Scientist: The target is a bacterial sulfurtransferase of the TusA family, with this sequence: MSSKDQTDSVKTAPSPSVEAATLVPDVRLDAGLSGCGELTLLIFQAMKQLAPGQTLEVLAYDLAASVDIPAWCRQTRNSLLITDLATRPQRFVIQKQR

The starting antibody Fv, numbered sequentially along its heavy (H:) and light (L:) chains, is: VH: QVQLQQSRAELARPGASVKMSCKASGYSHDVYLMQWVKQRPGQALEWIGYIFNVDDYAKNNQKFKDKATLTADKSSSTAYMQLSSLTSDDSAVYYCARHDSSSLYWGQGTTLTVSS VL: DIVLTQSPAILSVTPGDSVSLSCRASQSIRNNLHWYQQRSHESPRLLITYASTLQSGIPSRFSGNGSGTDFTLNINSVETEDFGMYFCQQSKSYPYTFGGGTKLEIK

Folding the sequences together gives this model.
Amino acid sequence: MSSKDQTDSVKTAPSPSVEAATLVPDVRLDAGLSGCGELTLLIFQAMKQLAPGQTLEVLAYDLAASVDIPAWCRQTRNSLLITDLATRPQRFVIQKQR
Amino acid sequence: QVQLQQSRAELARPGASVKMSCKASGYSHDVYLMQWVKQRPGQALEWIGYIFNVDDYAKNNQKFKDKATLTADKSSSTAYMQLSSLTSDDSAVYYCARHDSSSLYWGQGTTLTVSS
Amino acid sequence: DIVLTQSPAILSVTPGDSVSLSCRASQSIRNNLHWYQQRSHESPRLLITYASTLQSGIPSRFSGNGSGTDFTLNINSVETEDFGMYFCQQSKSYPYTFGGGTKLEIK
């Protein structure tokens, strides 16, 4: 029920992203060949499947994702836990805050 | 590996409606876009739109806004497309498609024939 | 709507020839251009995304280049399984649109 509160409160300090091998996302979104303006709308809609504290893995094929997703996370105050730009598709893990 | 199974060929009269389906293999908690594409014989592909597999969020080509209605049923892993007010121009093969990781998977297509 | 014009409409070649297929957009689509192959009586098959990214399982004789409005699909040393239709598609703006296609046929 409230296990996410303990996890979230421990990670409030600025620190490196959680390693991909130790994090199992709750939901995965494959964005497909969507354009860059679409991507954040798709993420917003997918986040509706999550409760606060849960995580969304995003697979993005448009390279603009490396700019758009971090910006979206800052604007919406959701935590960007993982950014892996070396893979194709690129991989992002976002934790829903509220 | 994703497999998409589309419903069988349809024969319809002008003015009728048909609803075709696209079932994704297995149950999944993944959120993805199911694309729908039209192809008349010997012609190019036309993008109809896409829909999330988990809710009613969809984007439609304006050309098809009064023709095609996209829905999805998460519990059965099935996307649907209803075509209304059929005319001979609607005779075509209709494909569904989705990405999974680095691959794009297509259904086998559903052929619709509209004849008077 | 963004119009994609493919040329030539038909390209007749002998296996072993190298060919280039053109796709021109009516306005800039940056690199949001994708290439598909469709053999007779089959579903389309994605070859190239974002102008130049070769998809998994697609032979390296396929390559793509271009940006803005002018794009090219290259096939180095055509093989018999390559004959069929080739379409370009843009995902820059709604509605997504496809080109009219190029038929690659045996000479």

Colleague: All the structures and outcomes here are model predictions, untested by experiment.

Scientist: The first step is L:S91G, in CDR-L3, where the serine hydrogen-bonds to the backbone of the target's Leu33. Is it predicted to weaken or strengthen binding?

Colleague: Weaken it, so the serine stays. Glycine only grazes the target's Leu33 and Gly35, and L:Leu46 and L:Tyr50 also lose contacts with that loop. The serine's hydroxyl probably helps seat the loop in this design.

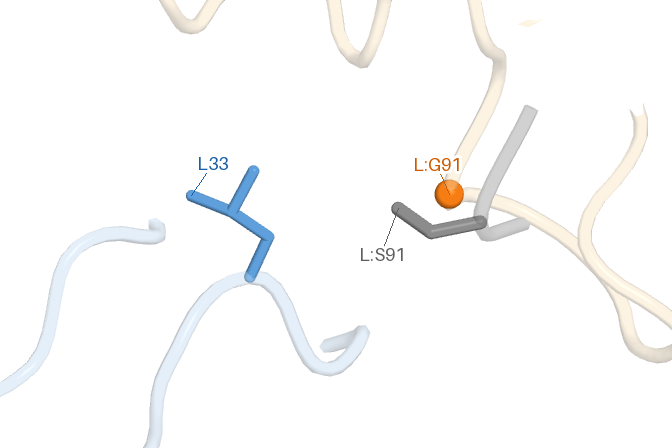
L:S91G beside the target's Leu33, with the old side chain gray, the new one orange and target residues blue. Here and below, any dashes link polar atoms that lie close in one sampled model; only those that persist from model to model count as bonds in the text.

Scientist: H:Ser102, in CDR-H3, only brushes the target's Tyr61 and Pro89. With H:S102G, would the modelled complex be more or less stable?

Colleague: More stable, and this becomes the working design. The glycine's backbone hydrogen-bonds to the target's Asp30 and Tyr61, and H:Asp100 no longer presses its negative charge close to that aspartate. Shedding the side chain probably lets the loop settle closer.

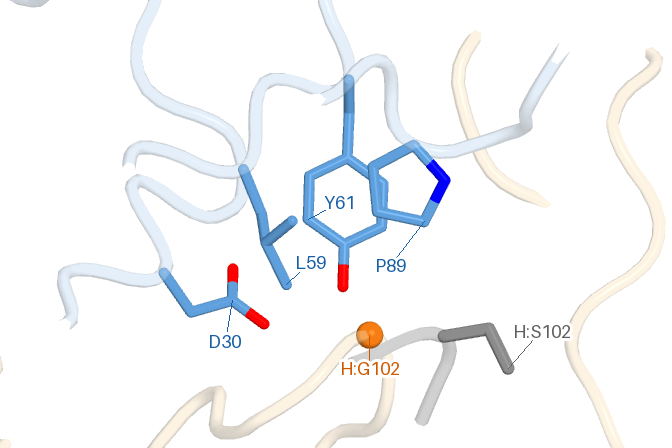
H:S102G with the target's Asp30, Leu59, Tyr61 and Pro89.

Scientist: Next come H:D30S, H:D100E and L:Y94I. The old residues make, respectively, a salt bridge to the target's Arg28, a backbone hydrogen bond to its Asp30, and a hydrogen bond and packing with its Glu38. Is this variant expected to outperform the working design?

Colleague: No, they perform alike, and it is set aside. All three replacements barely reach their partners, while L:Ser91 gains packing on the target's Leu33. Those polar contacts seem dispensable here.

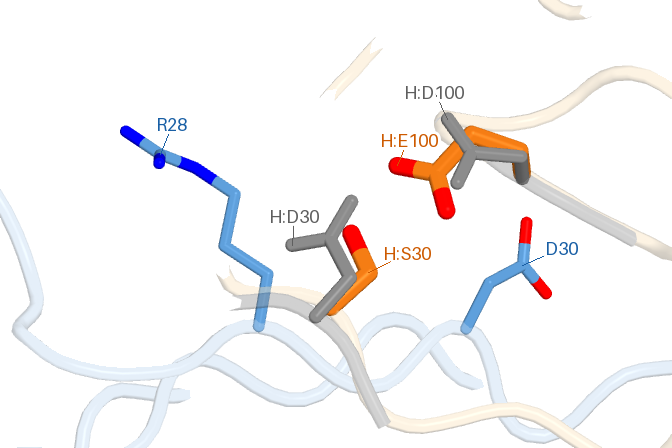
H:D30S and H:D100E near the target's Arg28 and Asp30.

Scientist: H:Lys59, in CDR-H2, has no lasting contact, while H:Gly102 bonds to the target's Asp30 and Tyr61. Weaker or stronger in the prediction: the binder with H:K59W and H:G102N?

Colleague: Weaker, so neither is kept. The tryptophan finds no partner. The asparagine keeps the bond to the target's Tyr61 and reaches its Arg88 backbone, but loses its Asp30, and H:Asp100 again sits near that like charge. I suspect position 102, though the pair can't be separated.

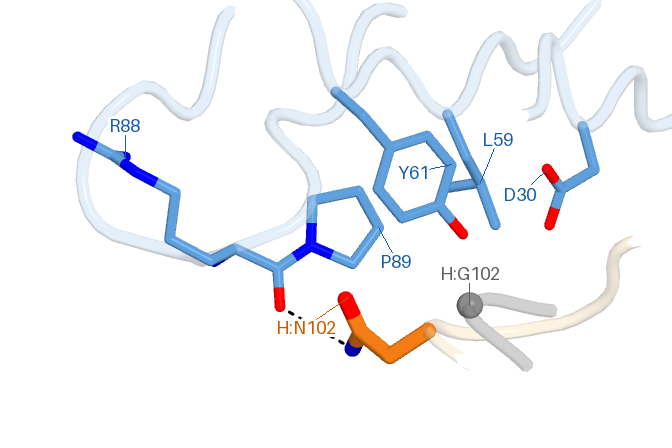
H:G102N with the target's Asp30, Tyr61, Arg88 and Pro89.

Scientist: H:Phe52, in CDR-H2, rests against Gln45 on the target's helix. How would predicted binding shift with H:F52E?

Colleague: It would likely weaken sharply, so phenylalanine stays. No reliable pose emerges, leaving no contacts to read. A carboxylate is plausibly a poor fit beside the target's nonpolar Leu42 and Ala46.

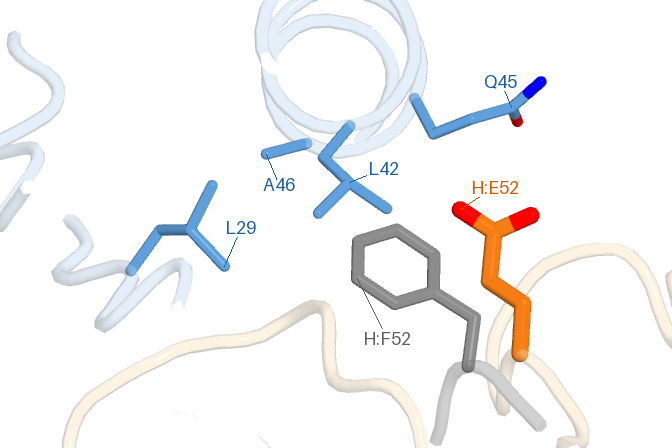
H:F52E laid onto the earlier design's pose, near the target's Leu29, Leu42, Gln45 and Ala46.

Scientist: H:Ser101 hydrogen-bonds through its backbone to the target's Asp30. Tell me whether H:S101R tends to improve or spoil modelled binding.

Colleague: It seems to do neither, and isn't adopted. Arginine keeps that bond while bringing positive charge near the target's Arg28. A backbone contact can presumably survive a very different side chain.

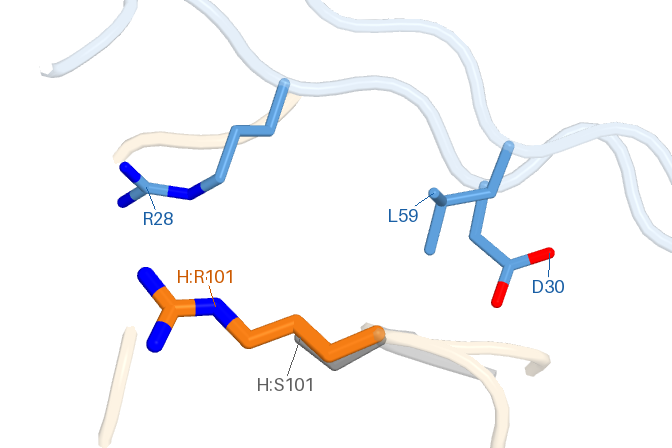
H:S101R with the target's Arg28, Asp30 and Leu59.

Scientist: Back to H:Gly102 and its bonds to the target's Asp30 and Tyr61. Does H:G102Y weaken or strengthen predicted binding?

Colleague: It weakens it greatly, and glycine stays. The ring lies against the target's Arg88 and Pro89, but the glycine's bonds vanish, as does the one from H:Asp100. Bulk here apparently keeps the loop's backbone from its partners, and new packing doesn't compensate.

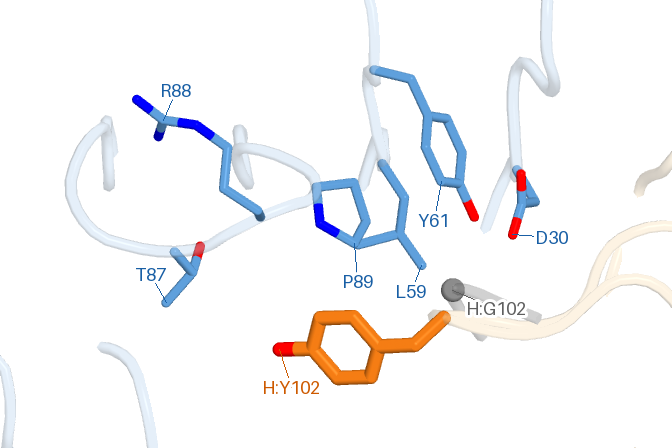
H:G102Y with the target's Asp30, Tyr61, Arg88 and Pro89.

Scientist: H:His29, in CDR-H1, skims the target's Asp26, Val27 and Arg28. Would H:H29F make the computed complex more or less stable?

Colleague: Far less stable, so it is dropped. The prediction can't settle on a placement, and the histidine's faint contacts don't explain so large a loss. Perhaps a purely nonpolar ring suits this charged stretch badly.

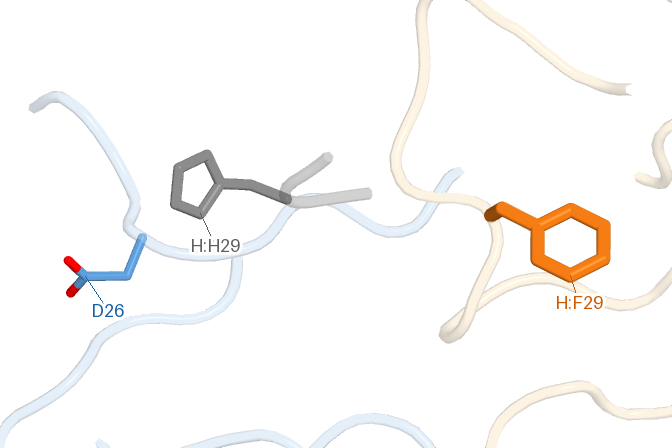
H:H29F laid onto the earlier design's pose, beside the target's Asp26.

Scientist: Now H:H29R replaces that same lightly touching histidine, together with L:N32Y in CDR-L1, where the asparagine has no steady partner. Is the pair predicted to outperform the working design?

Colleague: Yes, and both are carried forward. H:Arg29 lies against the target's Asp26 and hydrogen-bonds to the backbone at its Pro25 and Arg28. L:Tyr32 covers the target's Gly35, Cys36 and Asp62, hydrogen-bonding to that aspartate. Both longer side chains seem to reach underused surface, so either or both could account for the gain.

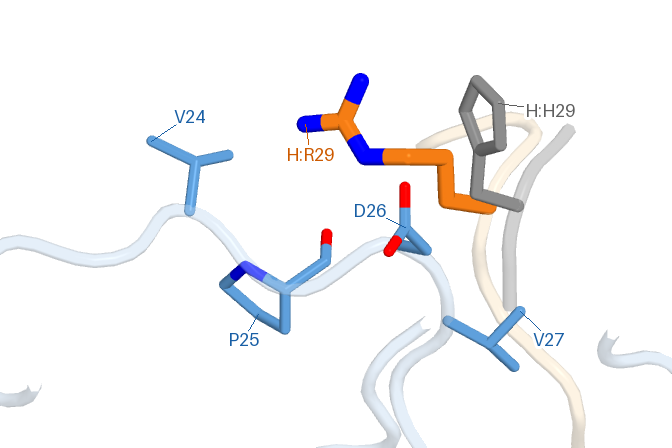
H:H29R along the target's Val24, Pro25, Asp26 and Val27.

Scientist: Take H:R29Q, L:T49S and L:Y94L. The arginine has the contacts you just described, the framework threonine leans on the target's Leu33, and the tyrosine bonds to its Glu38. Is predicted binding weaker or stronger?

Colleague: Neither, so the working design stands. Glutamine lies along the target's Arg28, Leu29 and Asp30, hydrogen-bonding to the backbone there, while serine and leucine make only glancing contact. Position 29 may need hydrogen-bonding ability more than positive charge.

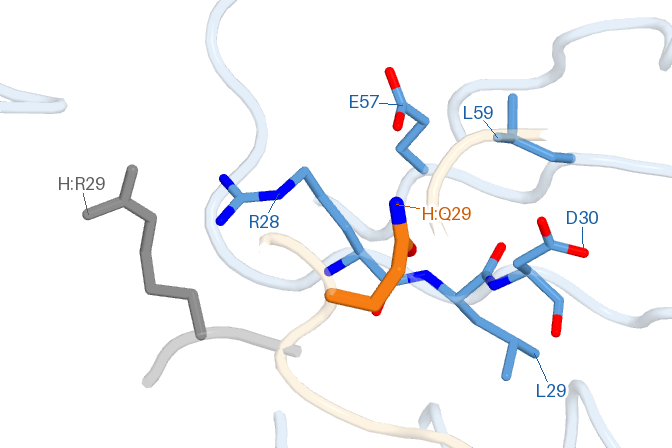
H:R29Q with the target's Arg28, Leu29 and Asp30, the old binder laid onto the new pose.

Scientist: H:Phe52 now sits on the target's Leu42 and Gln45, H:Gly102 bonds to its Asp30 and Tyr61, and H:Ser103 bonds through its backbone to that tyrosine. How would modelled binding shift with H:F52R, H:G102D and H:S103F?

Colleague: It would likely weaken, and none is kept. Arginine retains only the target's Gln45, aspartate hardly meets its Tyr61, and the new phenylalanine has no steady contact. Lost nonpolar packing and lost backbone bonds could both contribute.

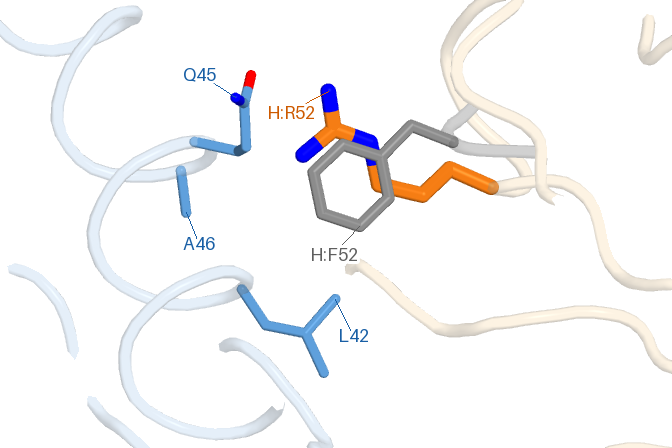
H:F52R with the target's Leu42, Gln45 and Ala46.

Scientist: Consider H:F52L, H:Y57F and H:D100Y. The phenylalanine covers the target's Leu42 and Gln45, the CDR-H2 tyrosine its Leu41 and Gln45, and the aspartate's backbone bonds to its Asp30. Do these tend to improve or spoil predicted binding?

Colleague: Seemingly neither, so they aren't adopted. H:Leu52 keeps the target's Gln45, H:Phe57 packs as the tyrosine did, and H:Tyr100 makes only faint contact. The helix appears content with nonpolar partners, with no need for the hydroxyl at 57.

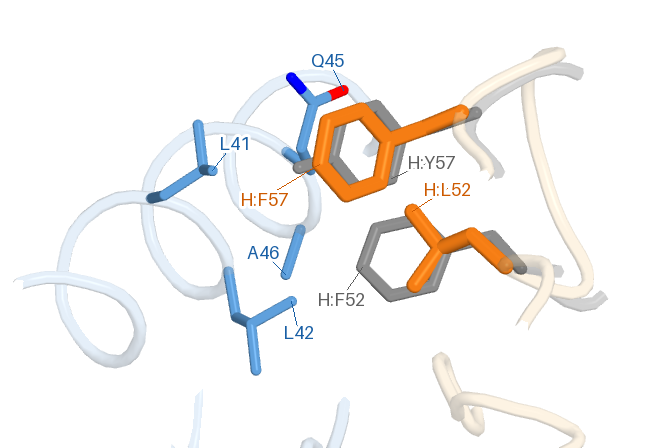
H:Y57F and H:F52L against the target's Leu41, Leu42, Gln45 and Ala46.

Scientist: Next are H:F52Y, at that same helix contact, and L:Y32M, replacing the ring over the target's Gly35, Cys36 and Asp62. Is binding expected to weaken or strengthen?

Colleague: To weaken markedly, and both are discarded. H:Tyr52 keeps the packing and adds a hydrogen bond to the target's Leu42 backbone, but L:Met32 barely reaches its Cys36 and loses its Asp62. H:Arg29 and H:Val31 shed contacts too. Losing the light-chain ring is a plausible cause, though the added hydroxyl at 52 may also cost something.

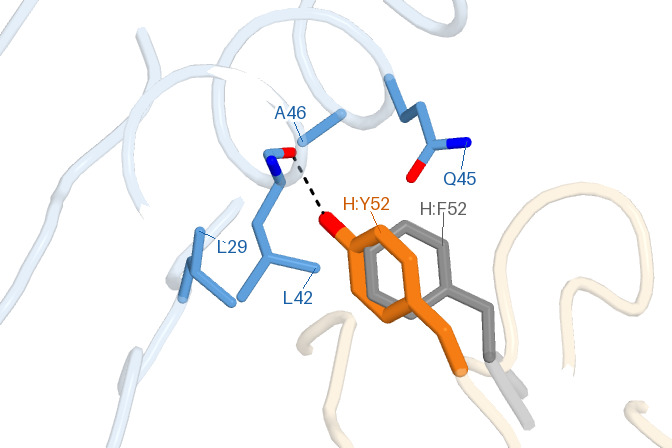
H:F52Y with the target's Leu29, Leu42, Gln45 and Ala46.

Scientist: H:Val31, in CDR-H1, touches the target's Val27, Ala46 and Gln49 and pairs backbones with its Arg28. H:Tyr57 lies on the target's Leu41 and Gln45, and H:Asp100 bonds to its Asp30. With H:V31I, H:Y57F and H:D100N, would the predicted complex be more or less stable?

Colleague: More stable, and all three join the working design. Isoleucine adds packing on the target's Leu29 and a backbone bond to its Asp30. Phenylalanine extends to its Leu42, and asparagine hydrogen-bonds to its Arg28, although H:Gly102 lets go of the target's Asp30. Fuller packing between strand and helix may help, as may removing negative charge near that aspartate, but no substitution can take sole credit.

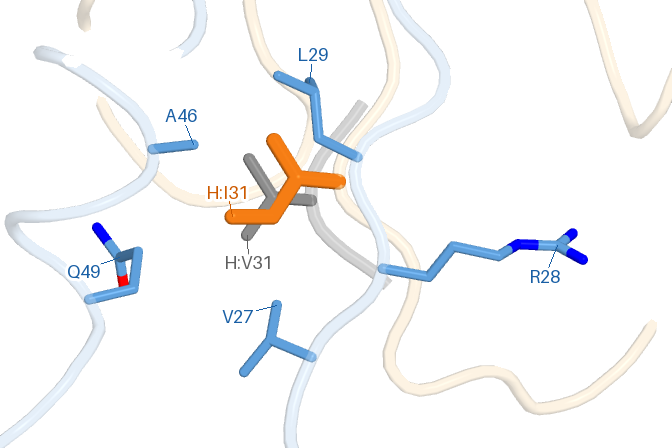
H:V31I among the target's Val27, Arg28, Leu29, Ala46 and Gln49.

Scientist: H:N100Y and L:S91G replace residues that hydrogen-bond to the target's Arg28 and its Leu33 backbone, respectively. Does that variant outperform the working design in the prediction?

Colleague: No, they perform alike, and nothing is carried over. Both bonds go, leaving only light contact. L:S91G alone hurt the starting design, so its cost seems to depend on context, in a way the contacts don't explain.

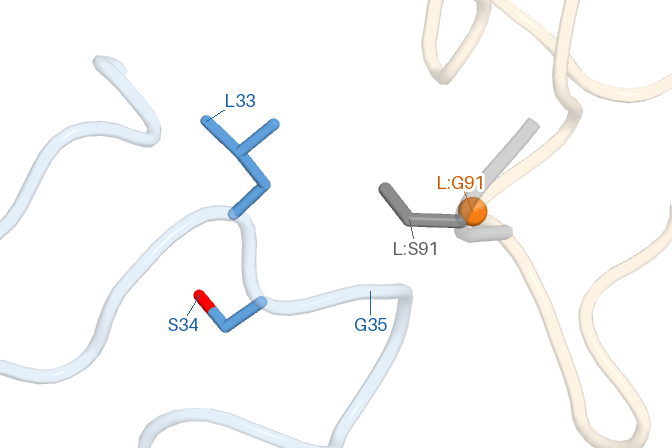
L:S91G beside the target's Leu33, Ser34 and Gly35.

Scientist: H:Asp30 forms a salt bridge with the target's Arg28. Weaker or stronger, as modelled: the binder with H:D30E?

Colleague: Neither, and aspartate stays. Glutamate keeps the charge but scarcely meets the arginine. As with the earlier serine, this suggests the bridge contributes little.

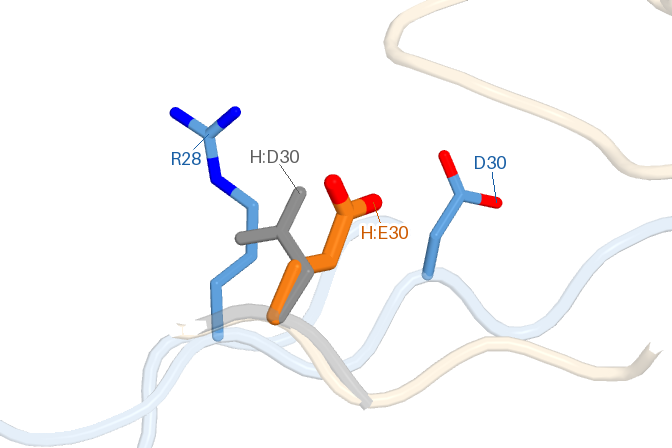
H:D30E near the target's Arg28 and Asp30.

Scientist: L:Arg30 grazes the target's Cys36, and L:Tyr96 hydrogen-bonds to its Glu38. How would computed binding shift with L:R30V and L:Y96N?

Colleague: It would probably not shift, so the working design holds. Neither replacement keeps a steady contact, and some heavy-chain packing slips. H:Tyr50 and L:Tyr94 still bond to the target's Glu38, which may cushion the loss.

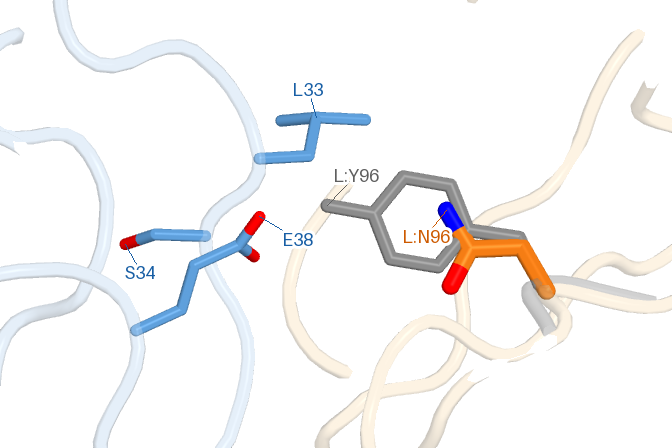
L:Y96N with the target's Leu33, Ser34 and Glu38.

Scientist: H:Val54, in CDR-H2, rests on the target's Gln49. Does H:V54I tend to improve or spoil predicted binding?

Colleague: It seems to do neither, and valine stays. Isoleucine meets the same glutamine, so its extra carbon apparently finds nothing more to cover.

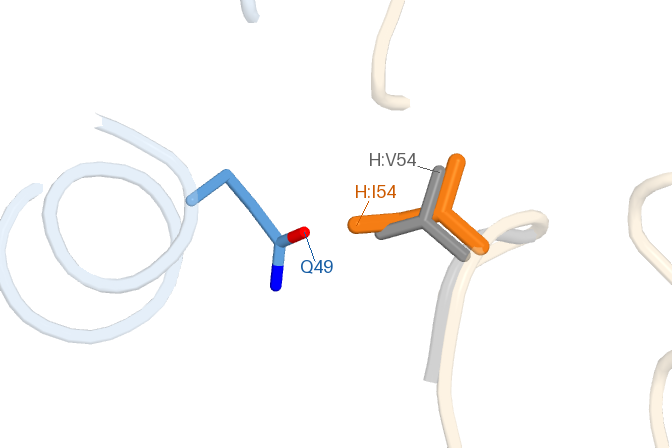
H:V54I beside the target's Gln49.

Scientist: Which design comes out best overall?

Colleague: The one carrying H:H29R, H:V31I, H:Y57F, H:D100N, H:S102G and L:N32Y. It is predicted to bind far better than the start, with a confidently modelled interface: VH: QVQLQQSRAELARPGASVKMSCKASGYSRDIYLMQWVKQRPGQALEWIGYIFNVDDFAKNNQKFKDKATLTADKSSSTAYMQLSSLTSDDSAVYYCARHNSGSLYWGQGTTLTVSS VL: DIVLTQSPAILSVTPGDSVSLSCRASQSIRNYLHWYQQRSHESPRLLITYASTLQSGIPSRFSGNGSGTDFTLNINSVETEDFGMYFCQQSKSYPYTFGGGTKLEIK

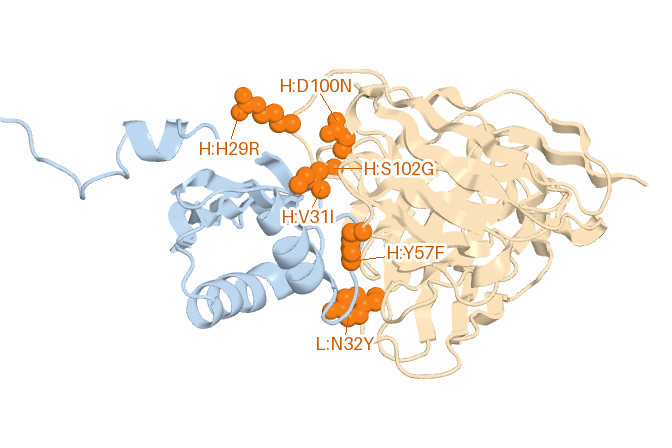
The whole final complex, with the target pale blue, the binder pale orange and side chains that differ from the start as orange spheres.

Scientist: So what does this target want from a binder?

Colleague: The predictions favor nonpolar cover for the target's helix at Leu41, Leu42, Gln45 and Ala46, supplied by H:Phe52, H:Phe57 and H:Ile31. That isoleucine also pairs backbones with the target's strand at Arg28 and Asp30, next to a polar, hydrogen-bonding side chain at H:29, such as arginine or glutamine.

In CDR-H3 they favor glycine at H:102, which brings the backbone up to the target's Tyr61. The best design also has a neutral asparagine at H:100, L:Tyr32 spanning the target's Cys36 and Asp62, and H:His99, L:His34, L:Leu46 and L:Tyr50 gathered around its Leu33. Tyrosines surround the target's Glu38, though L:Tyr94 and L:Tyr96 each appear replaceable, and H:30, H:54 and H:101 tolerate the substitutions tried.

The clearest things to avoid, as predicted, are bulk at H:102, glutamate at H:52 and phenylalanine at H:29. Arginine or tyrosine at H:52 and methionine at L:32 are also suspect, though they appear only alongside other substitutions.